# PHF5-like protein and a helical minibinder: side-chain replacements at the interface

The target is PHF5-like protein from *Giardia intestinalis*.

Target sequence: MNSLQVCRGYTGSFVGHVCSSCEGRCVSCEASERGAASCRVAQICRVCSQRPRRACVLCGLPGTTLAYYCERCVMLEKDRDGCPVRISE

Starting binder sequence: SARRNVEIIRNYVRPAQRDLKYANVNVVKDMIEILEEIRETTTDAQILRDAIELIRLLREILARLQQ

Predicted starting complex, target first:
């Protein structure tokens, strides 16, 4: 059993966030951004939006930076793969 | 960071200005809240100008979405 799973639920109209420790990491590939790139905000499903306010998509700690997909993942259409929130248990 | 938030929000606003189907009320409201926090805390003049402009654009989009 994996300690973390990816939600993949139907993305609704809710913004995801990342904490300061996870800032700079794409929510899909988790790779750090290496230069200036166009990023696309990551949306999360309604169930995950009911987590604590601004809970990080990757680790669950609160954050103020918008969750995002890096340019490469946008070009590969990974932003269409459903809610990116990591779920434990 | 404030600069990353501004960049991400601008990338959202650009297509939404052209076609409201790319905009969502809850996303727009969240982005306005984040920009207002940046406006109140940033010490960078360019980030401040960007935040003010984006708040105006997002409020316009929000008004159109709520018609």
């Amino acid at each position: 059993m994996n300690s973390l799973q990816v939600c993949r639920g139907y993305t609704g109209s809710f913004v995801g966030h990342v904490c300061s420790s996870c800032e700079g990491r794409c929510v899909s590939c988790e790779a750090s951004e290496r230069g200036a790139a166009s990023c696309r905000v990551a949306q999360i499903c309604r169930v995950c939006s009911q987590r604590p306010r601004r809970a990080c998509v990757l680790c669950g700690l609160p954050g103020t930076t918008l969750a995002y997909y890096c340019e490469r993942c946008v070009m590969l259409e990974k932003d269409r793969d459903g809610c990116p929130v990591r779920i434990s248990e | 960071s404030a600069r990353r938030n501004v960049e991400i929000i601008r990338n959202y606003v650009r297509p939404a200005q052209r076609d409201l189907k790319y905009a969502n009320v809850n996303v727009v409201k969240d982005m306005i809240e984040i920009l207002e926090e940046i406006r109140e805390t940033t010490t960078d003049a360019q980030i401040l100008r960007d935040a003010i402009e984006l708040i105006r654009l997002l409020r316009e989009i929000l008004a159109r979405l709520q018609q």

The structures and the direction of each binding change described here were predicted computationally, and none was confirmed by measurement.

## 1. Trial 1: proline 15, methionine 31 and arginine 64

The starting design is the first current lead. Three replacements are made together: proline 15 to leucine (helix 1), methionine 31 to leucine (helix 2) and arginine 64 to lysine (helix 3). Met31 rests against the target's Val41, while Pro15 and Arg64 have no lasting contact with the target.

Predicted binding is essentially unchanged, so the current lead stays as it was. Leu31 now lies against the target's Leu66 instead of Val41, Leu15 only grazes Arg40, and Lys64 still reaches nothing. Exchanging one greasy contact for another probably leaves little net effect.

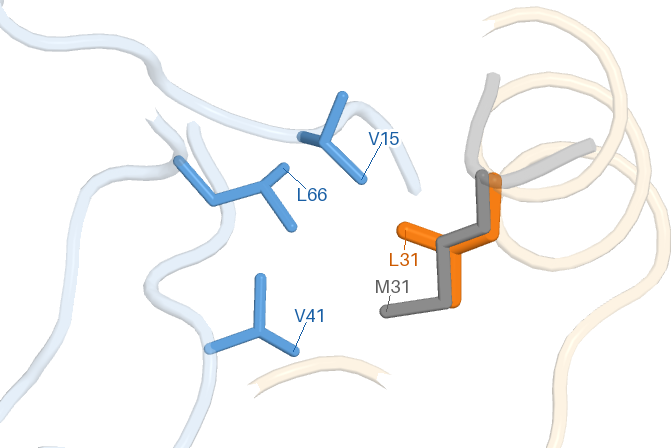
Methionine 31 to leucine, with the old side chain in gray, the new one in orange and the target's Val15, Val41 and Leu66 in blue. Each close-up shows one of several predicted models, with close polar atoms joined by dashes; the description keeps to bonds found in a majority of the models.

## 2. Trial 2: arginine 4, valine 27 and aspartate 30

The replacements are arginine 4 to glycine (helix 1), valine 27 to tryptophan and aspartate 30 to valine (both helix 2). In the current lead, Arg4 lies along the target's Glu23 and Thr65, Val27 fits against Val15 and Gln43, and Asp30 also touches Val15.

The set is computed to be unfavorable, and none of it is kept. The model gives no trustworthy placement for the variant, so there are no new contacts to interpret. Glycine has no side chain with which to replace arginine's contacts, and tryptophan is much larger than valine; either could contribute, but the trial cannot separate them.

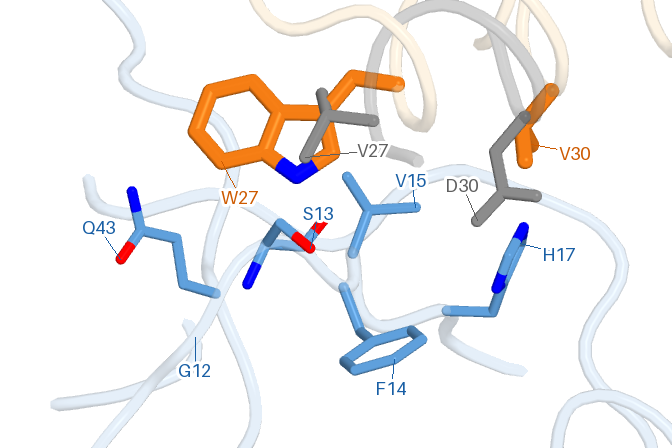
Valine 27 to tryptophan and aspartate 30 to valine, near the target's Ser13, Val15 and Gln43.

## 3. Trial 3: asparagine 11, proline 15 and aspartate 30

Here asparagine 11 becomes aspartate and proline 15 becomes leucine, both on helix 1, and aspartate 30 becomes glutamine on helix 2. Asn11 just brushes the target's Ser38 and Cys39, Pro15 has no steady contact, and Asp30 sits against Val15.

Predicted binding is stronger, and all three replacements are carried forward. The side chain of Gln30 hydrogen-bonds to the target's backbone at Ser13 and Val15 while still touching Val15. Leu15 lightly meets Cys39 and Arg40, Asp11 skims Ala37, and the binder's Tyr22 now rests on Arg40. Asn5 loses its contact with Leu66. A neutral, polar glutamine may suit this stretch of backbone better than a charged aspartate, but the gain belongs to the set.

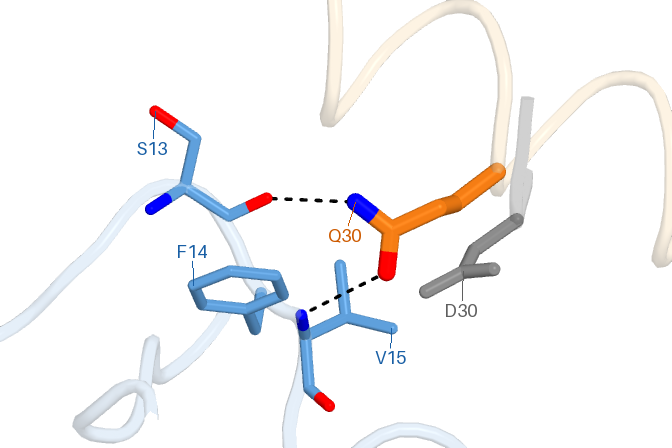
Aspartate 30 to glutamine, beside the target's Ser13, Phe14 and Val15.

## 4. Trial 4: asparagine 5

The only replacement is asparagine 5 to aspartate, on helix 1. The side chain of Asn5 hydrogen-bonds to the target's backbone at Thr64 and Leu66.

This change is computed to be strongly unfavorable, and asparagine remains. No dependable pose emerges, so the fate of those hydrogen bonds is unknown. The two side chains are nearly the same size, which makes the added negative charge the likeliest culprit.

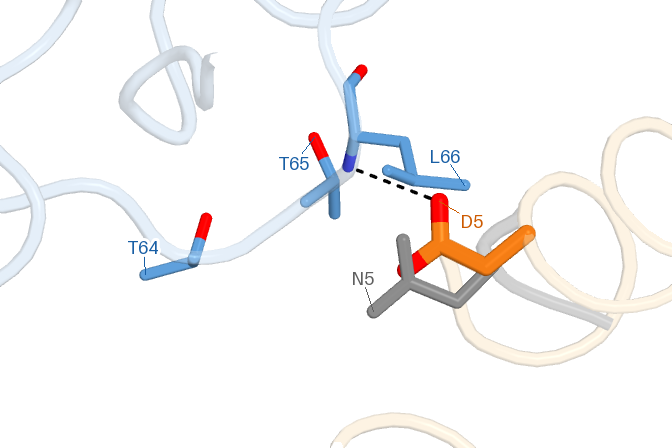
Asparagine 5 to aspartate, facing the target's Thr64, Thr65 and Leu66.

## 5. Trial 5: arginine 4, asparagine 24 and glutamine 30

Arginine 4 is changed to glutamine on helix 1, asparagine 24 to leucine in the loop, and glutamine 30 to asparagine on helix 2. Arg4 touches the target's Glu23, Thr65 and Tyr68, forms a salt bridge with the target's Glu33 and hydrogen-bonds to Tyr68. Asn24 hydrogen-bonds to Ser13, and Gln30 makes its backbone hydrogen bonds at Ser13 and Val15.

Predicted binding is much weaker, and the current lead is retained. Again the modelled position is too uncertain to read. Neutral glutamine cannot form arginine's salt bridge, and leucine cannot form asparagine's side-chain hydrogen bond, but how much each loss matters is unresolved.

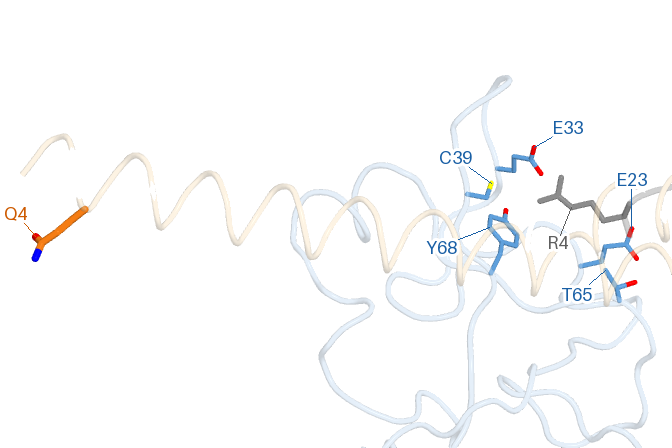
Arginine 4 to glutamine, laid onto the earlier design's pose, near the target's Glu23, Glu33, Thr65 and Tyr68.

## 6. Trial 6: valine 27

Valine 27 to tyrosine, on helix 2, is tested alone. Val27 nestles against the target's Val15 and Gln43.

It is computed to be highly unfavorable, so valine stays. The variant yields no reliable pose. Tyrosine is far bulkier than valine and carries a polar hydroxyl, and the likely problem is that this spot has no room for it.

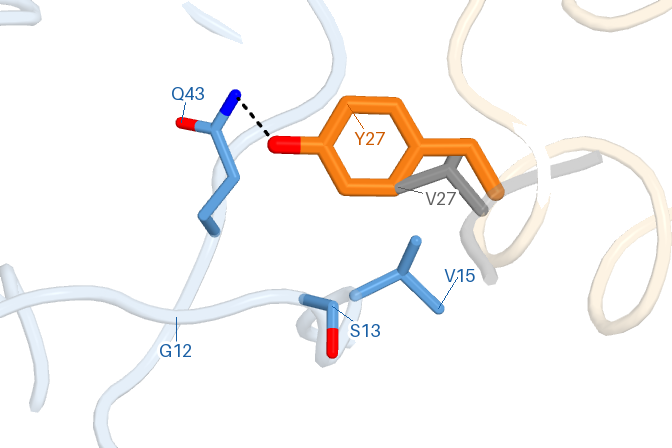
Valine 27 to tyrosine, near the target's Gly12, Ser13, Val15 and Gln43.

## 7. Trial 7: asparagine 5, asparagine 26 and glutamine 30

This trial combines asparagine 5 to arginine (helix 1) with asparagine 26 to aspartate and glutamine 30 to histidine (helix 2). Asn5 and Gln30 both hydrogen-bond to target backbone, the first at Thr64 and Leu66, the second at Ser13 and Val15. Asn26 lies against Ser13.

Much weaker binding is predicted, and the current lead does not change. There is no confident placement from which to list contacts. Arginine is both larger than asparagine and charged, so it probably fits poorly at position 5, though the other two replacements may share the blame.

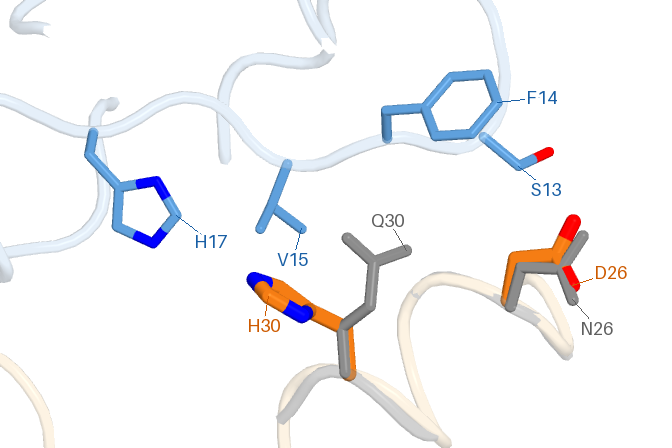
Asparagine 26 to aspartate and glutamine 30 to histidine, laid onto the earlier design's pose, near the target's Ser13, Val15 and His17.

## 8. Trial 8: serine 1, asparagine 26 and glutamate 37

Serine 1 becomes aspartate at the start of the chain, asparagine 26 becomes histidine, and glutamate 37 becomes aspartate, the latter two on helix 2. Ser1 hydrogen-bonds through its backbone to the target's Glu23 and Thr65, with a further hydrogen bond to Glu23. Asn26 touches Ser13, and Glu37 forms a salt bridge with Arg54.

The combination is computed to be very unfavorable and is dropped. The model cannot place it with confidence. An aspartate beside the target's Glu23 would set two negative charges close together, a plausible but unisolated cause.

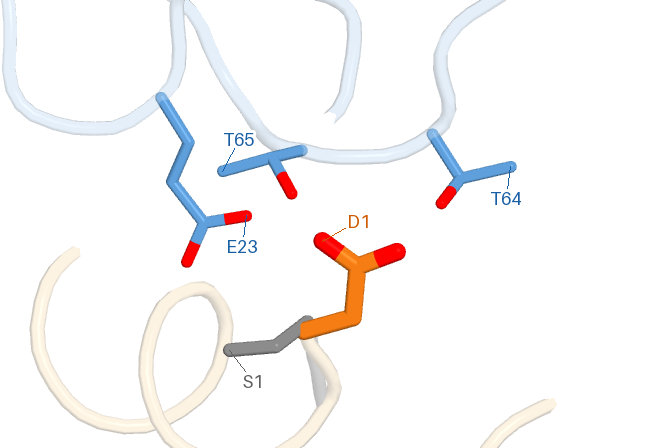
Serine 1 to aspartate, laid onto the earlier design's pose, near the target's Glu23, Thr64 and Thr65.

## 9. Trial 9: isoleucine 8, tyrosine 22 and glutamine 30

The replacements are isoleucine 8 to methionine (helix 1), tyrosine 22 to glutamate (loop) and glutamine 30 to methionine (helix 2). Ile8 meets the target's Leu66, Tyr22 rests on Arg40, and Gln30 holds the backbone at Ser13 and Val15.

Predicted binding is weaker, and the current lead stands. Met8 keeps Leu66 and adds Tyr68, but Glu22 has no steady contact, and Met30 touches Val15 without the hydrogen bonds. Asn24 gains contact with Ser13, and the binder's Glu33 gains salt bridges with Arg53 and Arg54. These gains evidently do not compensate; the loss of glutamine's polar group is one likely reason.

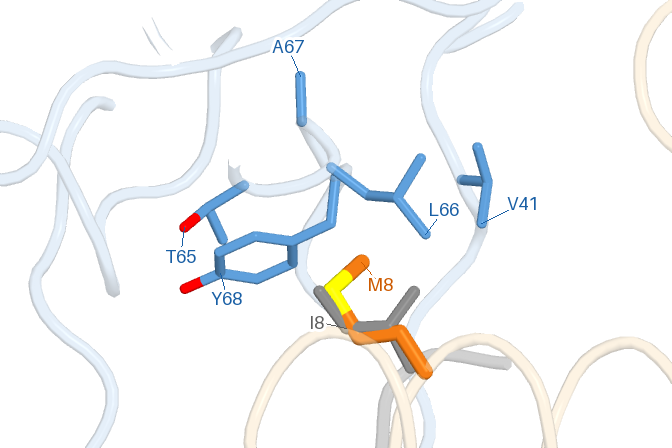
Isoleucine 8 to methionine, near the target's Val41, Leu66 and Tyr68.

## 10. Trial 10: methionine 31

Methionine 31 to leucine, on helix 2, returns, this time alone and on the current lead from trial 3. Met31 contacts the target's Val41.

Predicted binding is much stronger, and Leu31 is carried forward. Leu31 reaches both Val41 and Leu66. Asn5 regains contact with Leu66, and Asp11 now touches Ser38 and hydrogen-bonds to it. Ser1 loses its hydrogen bonds to Glu23, and Arg4 its salt bridge with the target's Glu33. A compact, branched nonpolar side chain probably suits this greasy patch; why the same change did so little in trial 1's company is not clear from the contacts.

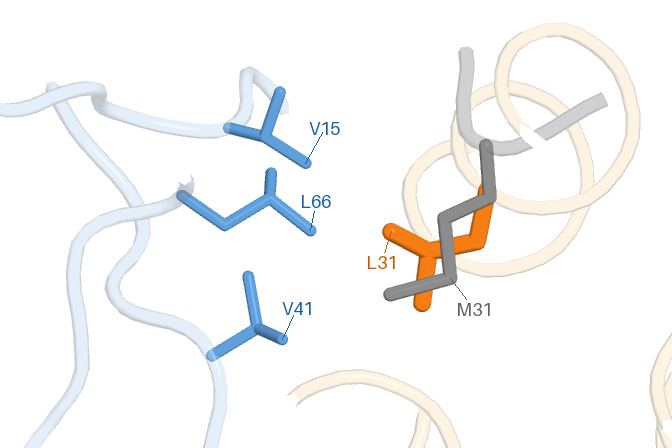
Methionine 31 to leucine in the trial 3 design, near the target's Val15, Val41 and Leu66.

## 11. Trial 11: serine 1

Serine 1 to alanine is the sole replacement, at the chain's first residue. In the current lead, Ser1 makes only slight contact with the target's Glu23, Thr64 and Thr65.

The computed effect is neutral, and serine is kept. Ala1 still lies lightly near Thr64 and Thr65. With so little contact to begin with, losing the hydroxyl probably costs little.

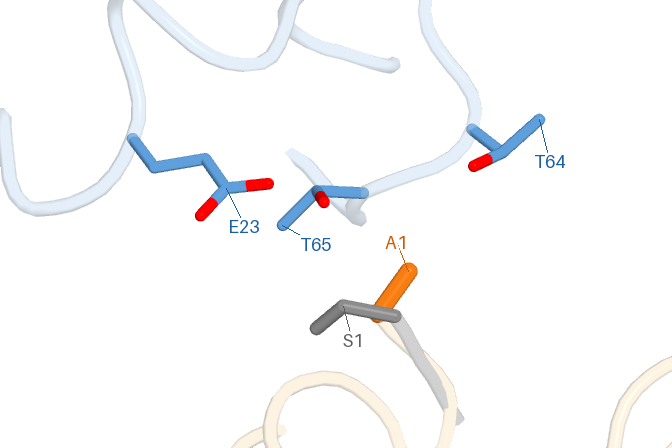
Serine 1 to alanine, near the target's Glu23, Thr64 and Thr65.

## 12. Trial 12: arginine 4, lysine 21 and valine 27

Arginine 4 is changed to serine (helix 1), lysine 21 to glutamate (loop) and valine 27 to aspartate (helix 2). Arg4 now has only light contact with the target's Glu23, Gly24, Thr65 and Tyr68, and Lys21 with Arg40. Val27 sits firmly among Ser13, Val15 and Gln43.

The set is computed to be strongly unfavorable and is rejected. The binder shifts to a different pose, in which Asp27 contacts and hydrogen-bonds to His17 and forms a salt bridge with Arg54. Ser4 ends up near Arg40 and Glu21 near Arg53. A charged aspartate is a poor substitute for valine beside Val15, which may help explain the shift.

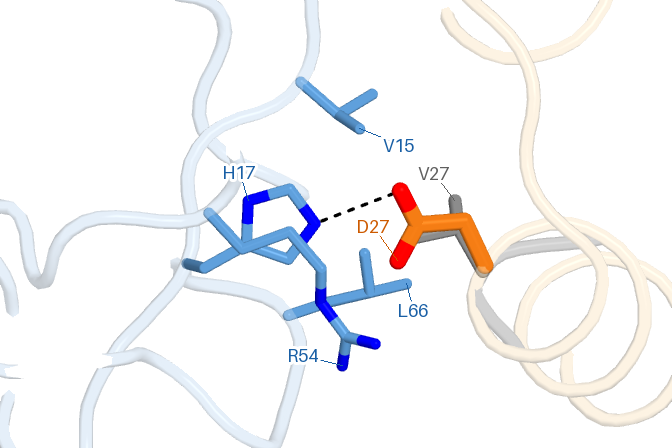
Valine 27 to aspartate, with the old binder laid onto the new pose, near the target's Val15, His17 and Arg54.

## 13. Trial 13: isoleucine 8

Isoleucine 8 to alanine, on helix 1, is made by itself. Ile8 is in contact with the target's Ser38, Leu66 and Tyr68.

Predicted binding is much weaker, so isoleucine remains. Ala8 has only faint contact with Ser38, Val41 and Leu66. Contacts from Asp11 to Ser38, Tyr12 to Arg40 and Leu15 to Cys39 also vanish, despite new salt bridges from Glu37 to Arg53 and Arg54 and a backbone hydrogen bond from Ser1 to Glu23. Alanine is probably too small to fill isoleucine's place.

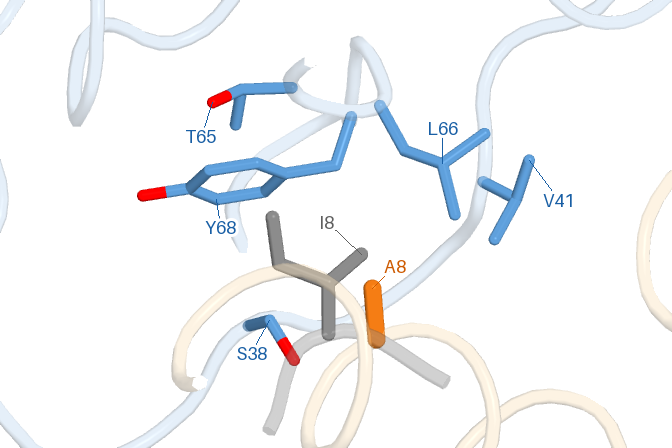
Isoleucine 8 to alanine, near the target's Ser38, Leu66 and Tyr68.

## 14. Trial 14: asparagine 5

Asparagine 5 to methionine is tried alone on helix 1. Asn5 touches the target's Leu66 and hydrogen-bonds through its side chain to the backbone at Thr64 and Leu66.

The replacement is computed to be very unfavorable, and asparagine is kept. Met5 contacts Thr65 and Leu66, and Glu37 gains a salt bridge with Arg54, but the backbone hydrogen bonds are gone. Losing them is the likely cause, since nonpolar contact at Leu66 survives.

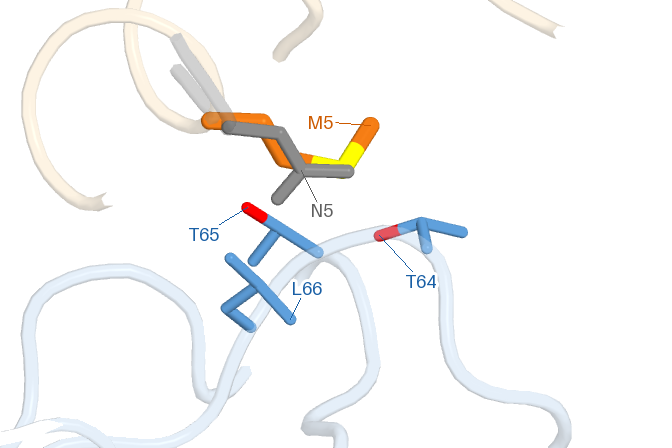
Asparagine 5 to methionine, near the target's Thr64, Thr65 and Leu66.

## 15. Trial 15: asparagine 26

Asparagine 26 to valine is the single replacement, on helix 2. Asn26 lies against the target's Ser13.

Much weaker binding is predicted, and the current lead persists. Val26 still touches Ser13, and Glu37 gains a salt bridge with Arg54. Elsewhere, Ile8 loses Tyr68, Asp11 loses Ser38 and Tyr12 loses Arg40. A nonpolar side chain may suit polar Ser13 less well, but the contacts do not fully explain so large a drop.

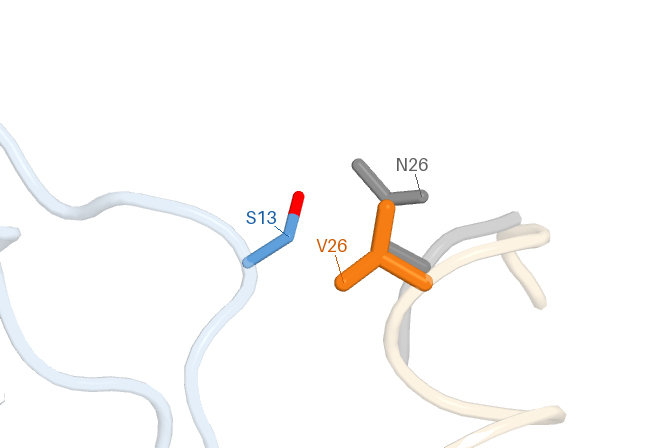
Asparagine 26 to valine, beside the target's Ser13.

## 16. Trial 16: isoleucine 9

Isoleucine 9 to leucine, on helix 1, is tested alone. Ile9 leans on the target's Leu66.

Predicted binding is about equal, and isoleucine stays. Leu9 keeps the same contact. Small exchanges occur elsewhere: Ser1 gains a backbone hydrogen bond to Glu23, Leu31 reaches Val15 and Glu37 pairs with Arg54, while Tyr22 loses its backbone hydrogen bond to Arg40. The two side chains are equal in size and both nonpolar, which likely explains the tolerance.

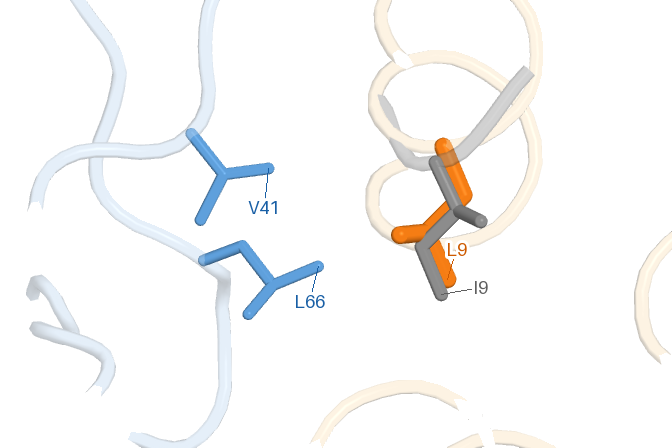
Isoleucine 9 to leucine, near the target's Val41 and Leu66.

## 17. Trial 17: leucine 15, lysine 21 and isoleucine 34

Leucine 15 becomes arginine (helix 1), lysine 21 becomes alanine (loop) and isoleucine 34 becomes valine (helix 2). Leu15 covers the target's Cys39 and Arg40, Lys21 grazes Arg40, and Ile34 meets Leu66.

The trio is computed to be unfavorable and is not adopted. Arg15 keeps Cys39 but loses Arg40, Ala21 touches nothing steadily, and Val34 only skims His17 and Leu66. Asp11, Tyr12 and Tyr22 lose contacts too, while Ser1, Asn5 and Glu37 gain some. Repulsion between Arg15 and the target's like-charged Arg40 is a reasonable suspicion, not an isolated cause.

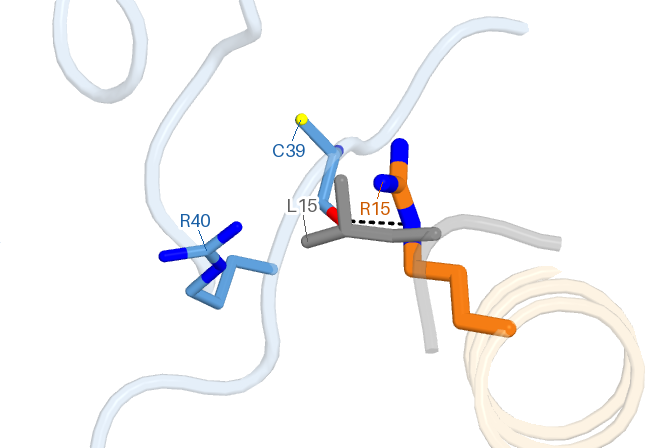
Leucine 15 to arginine, near the target's Cys39 and Arg40.

## 18. Trial 18: leucine 15, asparagine 24 and asparagine 26

The replacements are leucine 15 to alanine (helix 1), asparagine 24 to histidine (loop) and asparagine 26 to histidine (helix 2). Leu15 contacts the target's Cys39 and Arg40, Asn24 lightly touches Ser13 and Gln43, and Asn26 rests on Ser13.

Predicted binding is much weaker, and the current lead is unchanged. Ala15 has no steady contact, His24 retains only a slight one with Gln43, and His26 still meets Ser13. Ile8, Tyr12 and Tyr22 each lose a contact, though Ser1 gains a backbone hydrogen bond to Glu23. Alanine is probably too short to replace leucine here, but the histidines may matter as well.

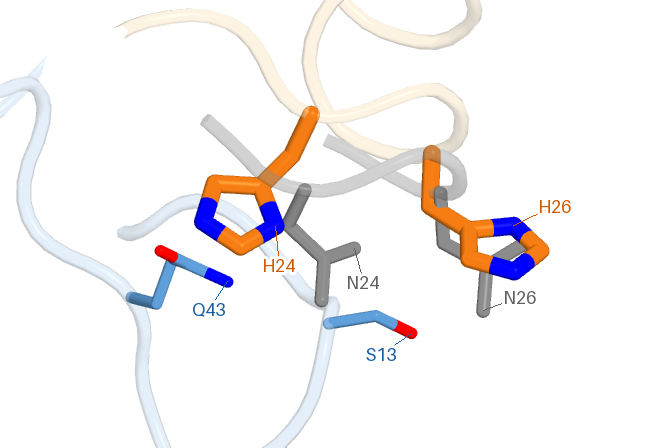
Asparagine 24 and asparagine 26, both to histidine, near the target's Ser13 and Gln43.

## 19. Trial 19: asparagine 5, tyrosine 12 and tyrosine 22

Three tryptophans are introduced: at asparagine 5 and tyrosine 12 on helix 1, and at tyrosine 22 in the loop. Asn5 has its backbone hydrogen bonds at the target's Thr64 and Leu66, Tyr12 touches Arg40 and Val41, and Tyr22 contacts Arg40 and Val74, with a backbone hydrogen bond to Arg40.

The set is computed to be strongly unfavorable, and the current lead remains. No pose is reliable enough to describe. Tryptophan is much bulkier than asparagine, so crowding at position 5 is a fair guess, but the two tyrosine positions cannot be judged separately.

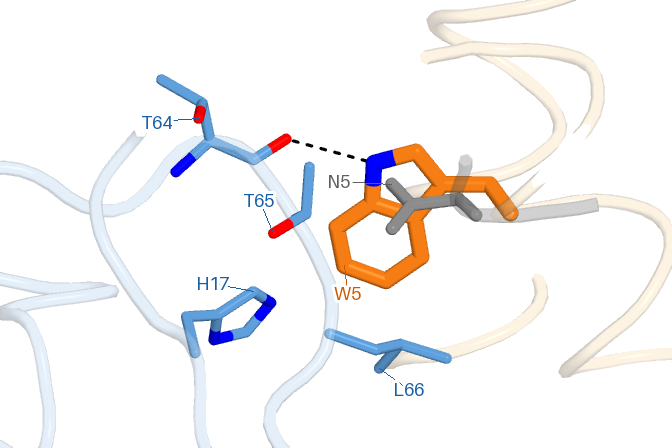
Asparagine 5 to tryptophan, near the target's His17, Thr64, Thr65 and Leu66.

## The overall best design

The best design is the one from trial 10. It differs from the start by Asp11, Leu15, Gln30 and Leu31, and its predicted binding is far stronger.

Final binder sequence: SARRNVEIIRDYVRLAQRDLKYANVNVVKQLIEILEEIRETTTDAQILRDAIELIRLLREILARLQQ

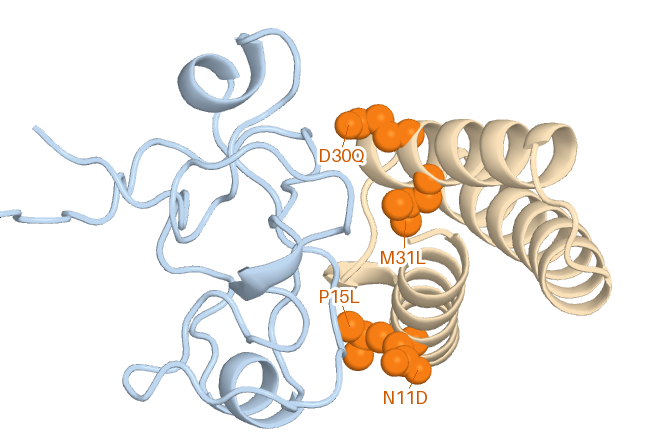
The whole final complex, with the target in pale blue, the binder in pale orange and the side chains that differ from the start as orange spheres.

## What this target wants from a binder

The predictions favor a nonpolar core around the target's Val41 and Leu66, bordered by polar side chains that hold exposed backbone. Leucine at 31 has the clearest support, since it was tested alone on the trial 3 design, though its benefit seems to depend on context. Isoleucine at 8 should keep its bulk: alanine alone is predicted to be much weaker. Position 9 accepts isoleucine or leucine.

Asparagine at 5 is the firmest polar requirement. Aspartate and methionine each fail alone in the predictions, and arginine and tryptophan fail in company. Glutamine at 30 appears to do a similar job at Ser13 and Val15, but its arrival and every later replacement came with other changes, so its own share is uncertain.

Valine at 27 should stay small and nonpolar; tyrosine alone is predicted to be much weaker, and tryptophan and aspartate appear only in losing sets. Asparagine at 26 is also favored, with valine poor on its own. Leucine at 15 looks useful beside Cys39 and Arg40, while arginine and alanine there occur only in unfavorable combinations. The evidence for Asp11, Tyr12 and Tyr22 is likewise shared with other edits. Serine 1 can become alanine at little predicted cost.

What to avoid, then, is charge or excess bulk at positions 5 and 27, shortening at position 8, and trust in new salt bridges at the rim: several weaker variants gained them without any predicted rescue.